# Reshaping a nanobody against a Flavobacteriales ATPase

The target was an ATPase from Flavobacteriales: MVKFIITGPESSGKTTLAKKLSEIYNICLVEEYARKYLNENENKYGFNDLLKIAYKQYENEKNCKQFCICDTDLITIKIWSNYKYSKCNSWIEEKIFKQSHEKRIYLLCKPDIKWEYDPQRENKKNRNEIFDIYEKEITKLNYPFFIIDGEKRLSKAQKIIKKFFK

The starting nanobody, numbered sequentially along its chain: QVQLVESGGGLVQAGGSLRLSCAASGSISNIRASGWYRQAPGKQRELVATIFKSGDTDYADSVKGRFTISRDNAKNTVYLQMNSLKPEDTAVYYCRHIKIVDGLSYHYWGQGTQVTVSS

This is the structural model for those sequences.
Amino acid sequence: MVKFIITGPESSGKTTLAKKLSEIYNICLVEEYARKYLNENENKYGFNDLLKIAYKQYENEKNCKQFCICDTDLITIKIWSNYKYSKCNSWIEEKIFKQSHEKRIYLLCKPDIKWEYDPQRENKKNRNEIFDIYEKEITKLNYPFFIIDGEKRLSKAQKIIKKFFK
Amino acid sequence: QVQLVESGGGLVQAGGSLRLSCAASGSISNIRASGWYRQAPGKQRELVATIFKSGDTDYADSVKGRFTISRDNAKNTVYLQMNSLKPEDTAVYYCRHIKIVDGLSYHYWGQGTQVTVSS
């Protein structure tokens, strides 16, 4: 099993990229469960909801057989938990540690998509700060990772994924 | 081509100190992060400490306040000062350097040095 983890801050284009890669290569897609969970709960959540999201995200990875495109994973939830609550449930950290034996390849999306004036958009500085947290967390793990930036994100990601197909 | 060589391990009594060094046998440029990992018998290799190119550091909770990671950029050498050692710190300690080229990470590991802390 090879898992391509598409990750990064909000508004980094990760979900669009994950869906396109899944369609192009006919690879099983694990969607970001947090998006569905929050939409169903009117974006209201507390610390314990992050564990519920983590359980489902972790279990959904088991639905794929040979190759998997994952729109985020447990690392996103760990970063989210620590950023908002300054703590993370030990179950999440234990499962991340146990996943270290899996063949996981991280495509880390940089939030360098041009900012457009939209009063609903989050602070641009926050996205860069969160990207640095992602890079540090992924760097501490022993996984191959690739930074996806610039305008040709899809073609860059395709070049990476093709290395793992014969 | 490039080998990382750890030194400074050995046998020490509980409460004692050791200083680990990790030197490269060849040229490594553009190091993004360096770190120390350890593996006790029957356990998975775990992170001990990381130092990033920025100078930022991160430590495992079990070693915070006792261990200090540092580096000498001119020598491409990373150090781990280990104070107040406990028998639970007994493990093989591995050095790692990471560089990023064209967005891809390259990982270099040492062969490890034994640290044994007696009670």

All structures and effects described here come from computer predictions, and none has been checked by experiment.

## 1. G103F

The first candidate, G103F in the binder's CDR3, ranked lower than the starting design, which served as the reference. Glycine had formed a backbone hydrogen bond with I147, in a target strand. The candidate could not be placed reliably, perhaps because a bulky ring disturbed that pairing.

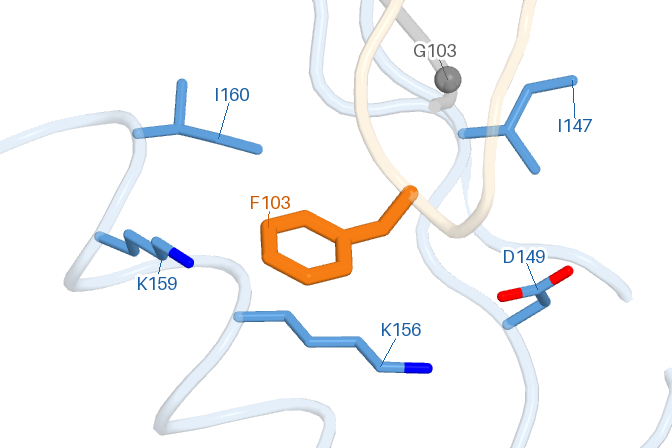
G103F in gray (old) and orange (new), with target residues in blue, including I147, D149 and K156. Only one of the repeated predictions is pictured each time, with dashes for its possible hydrogen bonds; the description keeps to bonds found in a majority of the models.

## 2. F52D

F52D in CDR2 gave a predicted loss. The phenylalanine had rested against K136 and T139 on a target helix, and without it the binding mode became uncertain. Aspartate could complement the lysine's charge, but probably could not replace the ring's broad nonpolar surface.

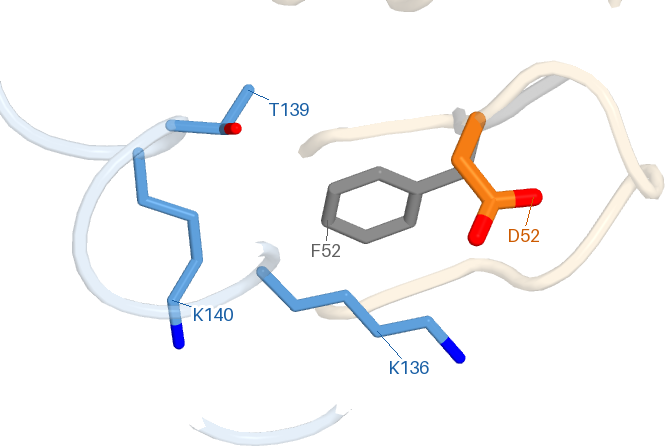
F52D overlaid on the reference pose, with target K136, T139 and K140.

## 3. D58I

With D58I, also in CDR2, the candidate ranked lower. Aspartate had lain against target K140 and formed a salt bridge with it, while isoleucine yielded no dependable complex. Losing the charge may have mattered in this design, though so may isoleucine's branched shape.

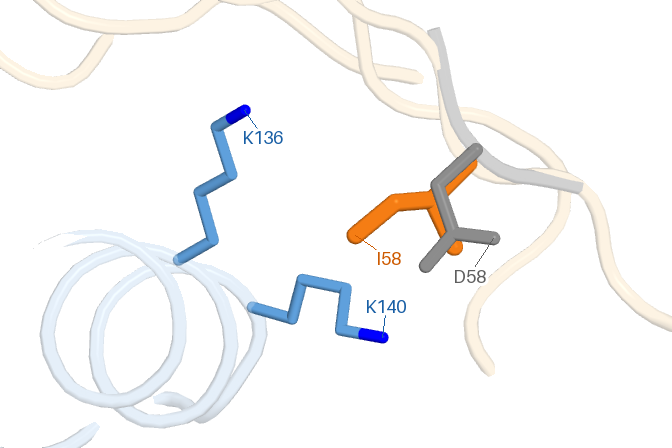
D58I overlaid on the reference pose, with target K136 and K140.

## 4. I98F

Enlarging a CDR3 side chain through I98F brought a predicted loss. Isoleucine had sat against target T139, and the model could not settle on a placement with phenylalanine. Space beside the helix may have been too tight for a ring.

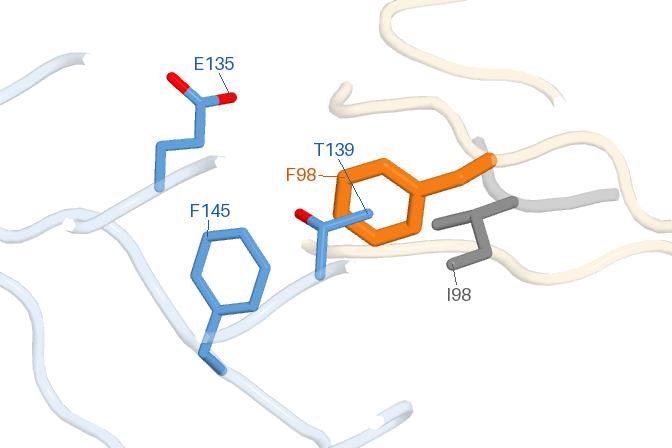
I98F with target E135, T139 and F145.

## 5. D102Y, G103F and S105T

Combining D102Y, G103F and S105T in CDR3 lowered the ranking. Binder D102 had no lasting contact, but G103 and S105 had hydrogen-bonded to the backbone of target I147 and F145, respectively. The new arrangement was unresolved. G103F had been unfavorable alone, so little could be concluded about its companions.

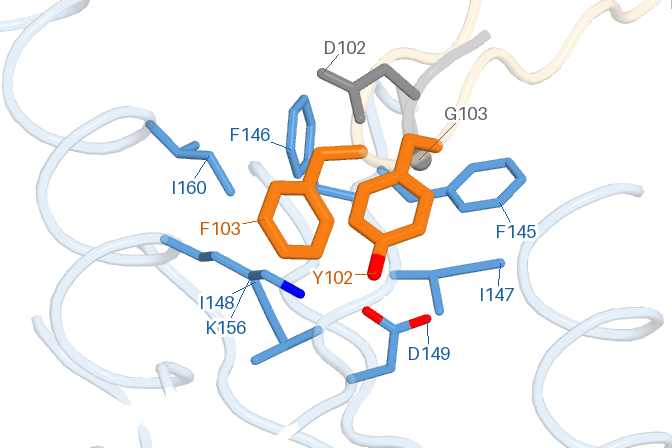
G103F and D102Y overlaid on the reference pose, with target residues including F145, I147 and D149.

## 6. S105N

S105N in CDR3 ranked below the reference. Serine had nestled against target F145 and hydrogen-bonded to its backbone through both main chain and side chain. Asparagine left the pose in doubt, possibly because its longer side chain could not reproduce that compact geometry.

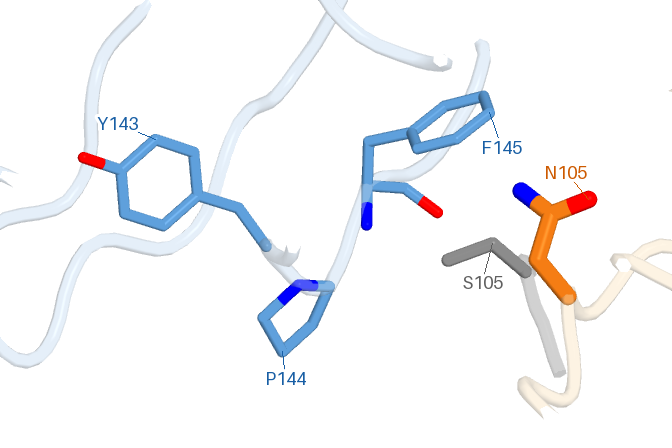
S105N overlaid on the reference pose, with target Y143, P144 and F145.

## 7. A33T, T50M and R96D

A predicted loss followed from A33T in CDR1, T50M in CDR2 and R96D in CDR3. Binder A33 and T50 had only grazed target T139 and K140, whereas R96 had hydrogen-bonded to the backbone of T139 and L141. No trustworthy pose emerged. Aspartate cannot donate such bonds, making R96D a plausible but unproven cause.

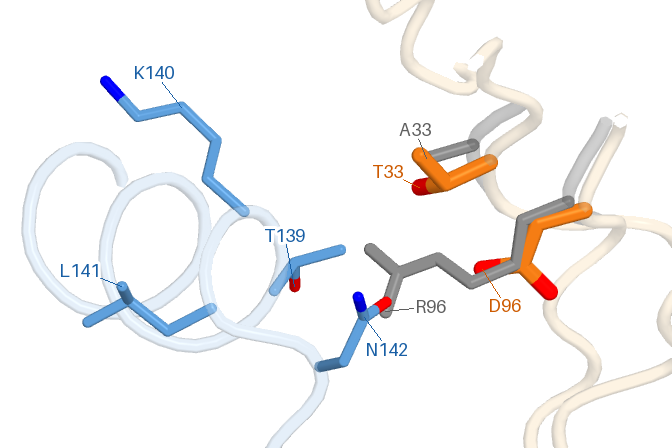
R96D and A33T with target T139, K140, L141 and N142.

## 8. G103D

Introducing G103D into CDR3 produced a predicted loss. Glycine's backbone bond to target I147 could no longer be confirmed, because the complex was poorly defined. The starting design seemed sensitive to added side chains here, for reasons the contacts did not reveal.

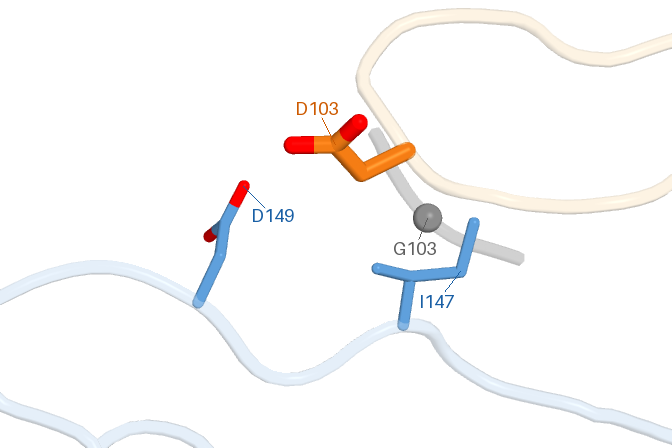
G103D overlaid on the reference pose, with target I147 and D149.

## 9. I28T, R32Y and G103Y

The candidate carrying I28T and R32Y in CDR1, plus G103Y in CDR3, ranked lower. Binder I28 had no regular partner, R32 had formed a salt bridge with target E135, and G103 had paired with target I147. The pose became unreliable, and either the lost charge or the replaced glycine could have contributed.

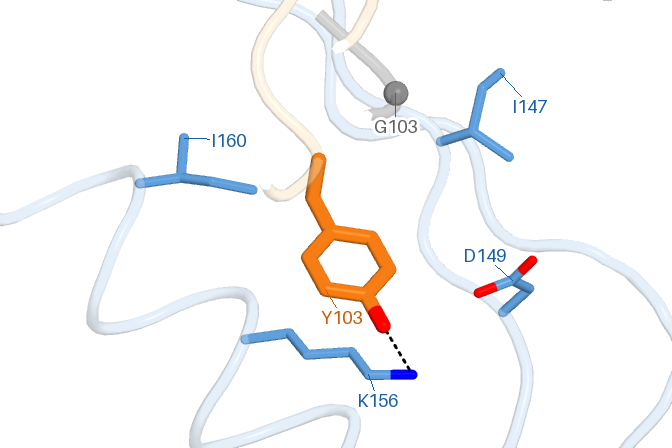
G103Y with target I147, D149, K156 and I160.

## 10. S54D, T57I and Y106F

S54D and T57I in CDR2, together with Y106F in CDR3, gave a large predicted gain and became the reference. Where serine had only brushed target K136, D54 formed a salt bridge, despite lying near the like-charged target D132. Binder F52 also gained contact with target K140.

Positions 57 and 106 had no persistent target contact before or after. The salt bridge was thus the most visible explanation, but no mutation was tested separately, and all were carried forward.

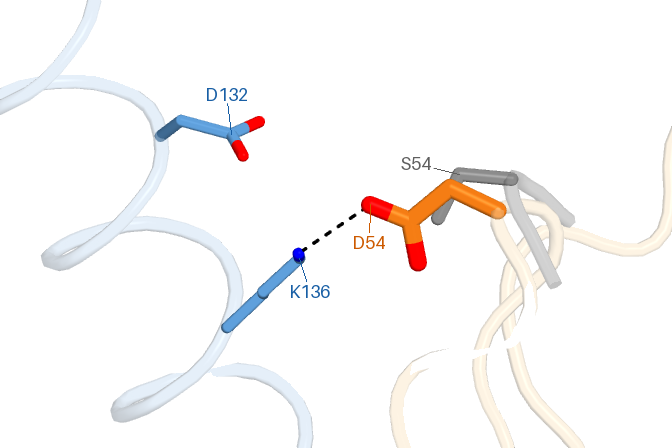
S54D with target D132 and K136.

## 11. I98V

Trimming CDR3 with I98V ranked higher, making this the new reference. Valine kept the contact with target T139 and added one with F145, while the binder's framework W109 gained a hydrogen bond to target N142. Taken with the loss for phenylalanine, this suggested that a smaller hydrophobic residue let the surfaces fit more closely.

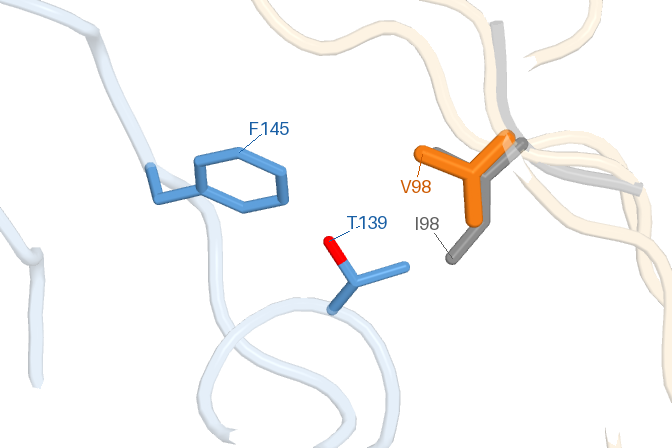
I98V with target T139 and F145.

## 12. K99Q

K99Q in CDR3 left the ranking essentially unchanged and was not kept. Neither lysine nor glutamine engaged the target consistently, so the charge here appeared to matter little.

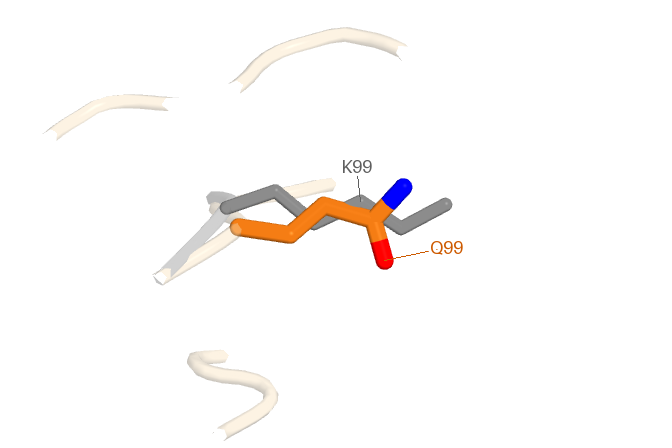
K99Q, with no target residue close enough to be drawn.

## 13. D58W

The CDR2 mutation D58W ranked about level with the reference, which stayed in place. Tryptophan still lay against target K140, but the salt bridge disappeared, as did the bond from binder W109 to target N142. A broad ring along the lysine may have compensated in a way isoleucine could not, although the improved reference may also have been more tolerant.

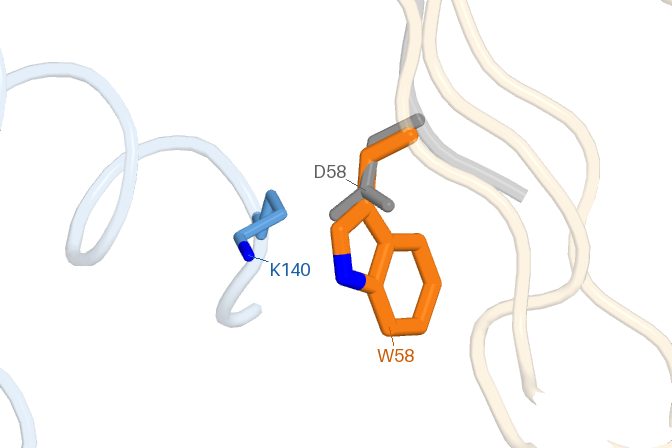
D58W with target K140.

## 14. S105P

S105P in CDR3 caused a large predicted loss and was discarded. Serine's hydrogen bonds and close fit to target F145 gave way to an undetermined pose. Proline lacks both a backbone NH and a hydroxyl, and it constrains the chain, so it probably disrupted pairing with the target strand.

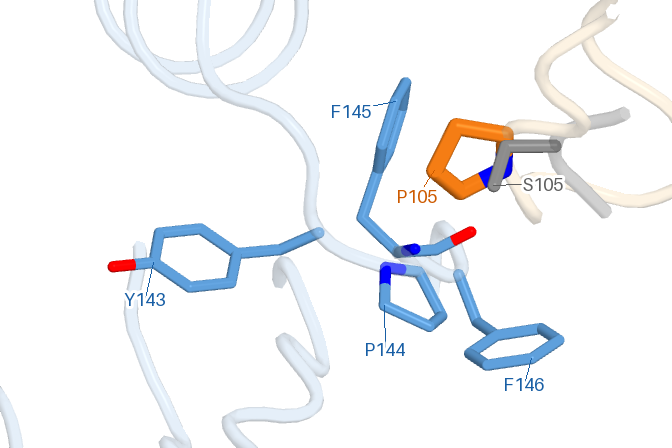
S105P overlaid on the reference pose, with target Y143, P144, F145 and F146.

## 15. L104E

L104E in CDR3 delivered a predicted gain and became the reference. Glutamate preserved leucine's contact with target F146 and added a salt bridge to K163, while binder H107 came to rest against target Y143. A long side chain with a polar tip may suit this spot, where an aromatic ring lies near a charged residue.

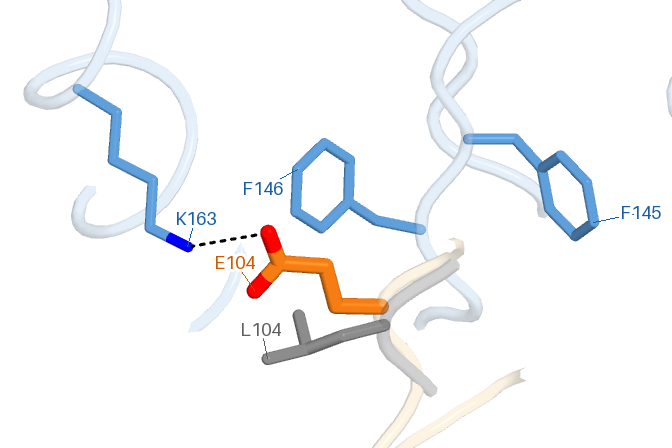
L104E with target F145, F146 and K163.

## 16. E104K

Reversing that charge with E104K made no appreciable difference to the ranking, so glutamate stayed. Lysine retained the contact with target F146 but replaced the salt bridge with a like charge near K163. The earlier gain therefore probably owed little to the bridge itself, and perhaps more to having a flexible, polar-tipped side chain.

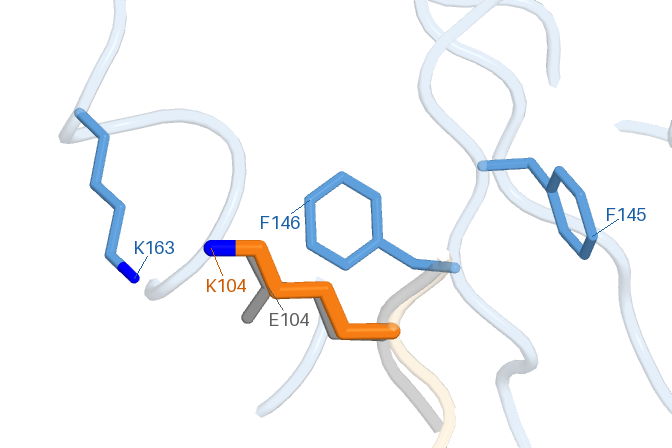
E104K with target F145, F146 and K163.

## 17. G103D

Revisited on the current reference, G103D was about neutral and was not adopted. Aspartate kept the backbone bond to target I147, leaned against that residue and formed a salt bridge with K156, though it also approached the negative D149. These effects may have offset each other. The same mutation had ranked lower in the starting design, suggesting that tolerance here depended on the rest of the binder.

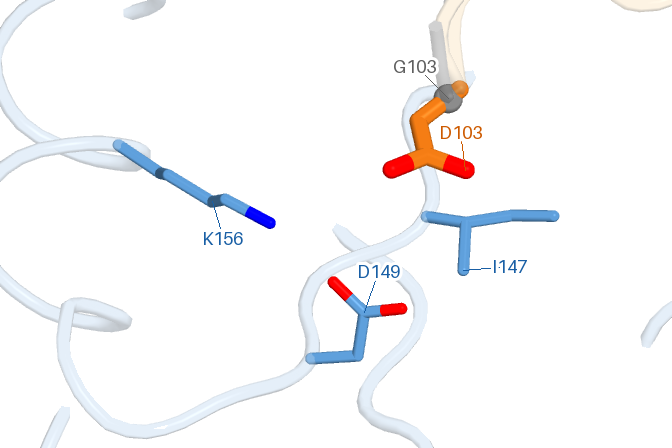
G103D with target I147, D149 and K156.

## The resulting design

The best design was candidate 15, carrying S54D, T57I, I98V, L104E and Y106F. It ranked far higher than the start, and its interface was predicted with confidence.

Its sequence was: QVQLVESGGGLVQAGGSLRLSCAASGSISNIRASGWYRQAPGKQRELVATIFKDGDIDYADSVKGRFTISRDNAKNTVYLQMNSLKPEDTAVYYCRHVKIVDGESFHYWGQGTQVTVSS

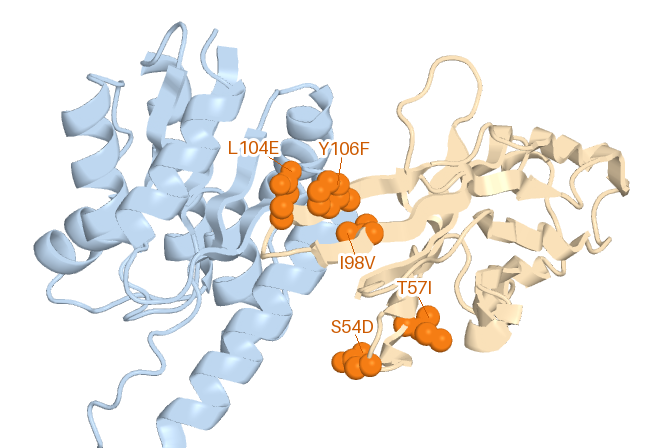
The final complex, with the target in pale blue, the binder in pale orange and side chains differing from the start as orange spheres.

## What the predictions favored

Along the target strand at F145 to I147, the predictions favored backbone pairing with CDR3, supported by a small serine at binder position 105. Glycine was the safest choice at 103. Compact valine suited 98, beside target T139, and glutamate or lysine served at 104, against target F146.

On the helix bearing target K136 and K140, they favored an aromatic F52 accompanied by acidic binder residues at 54, 56 and 58, although tryptophan was tolerated at 58. Binder R32 paired with target E135, and R96 hydrogen-bonded to target T139 and N142. Framework Y37 and L47 also met target K140, while Q44 and E46 lay against target F97, but none of these framework positions was varied.

The changes to avoid were proline or asparagine at 105, aspartate at 52, isoleucine at 58, and phenylalanine at 98 or 103, most of them tested only on the starting design. Overall, close fit and intact backbone pairing appeared to be better guides to predicted binding than added salt bridges alone.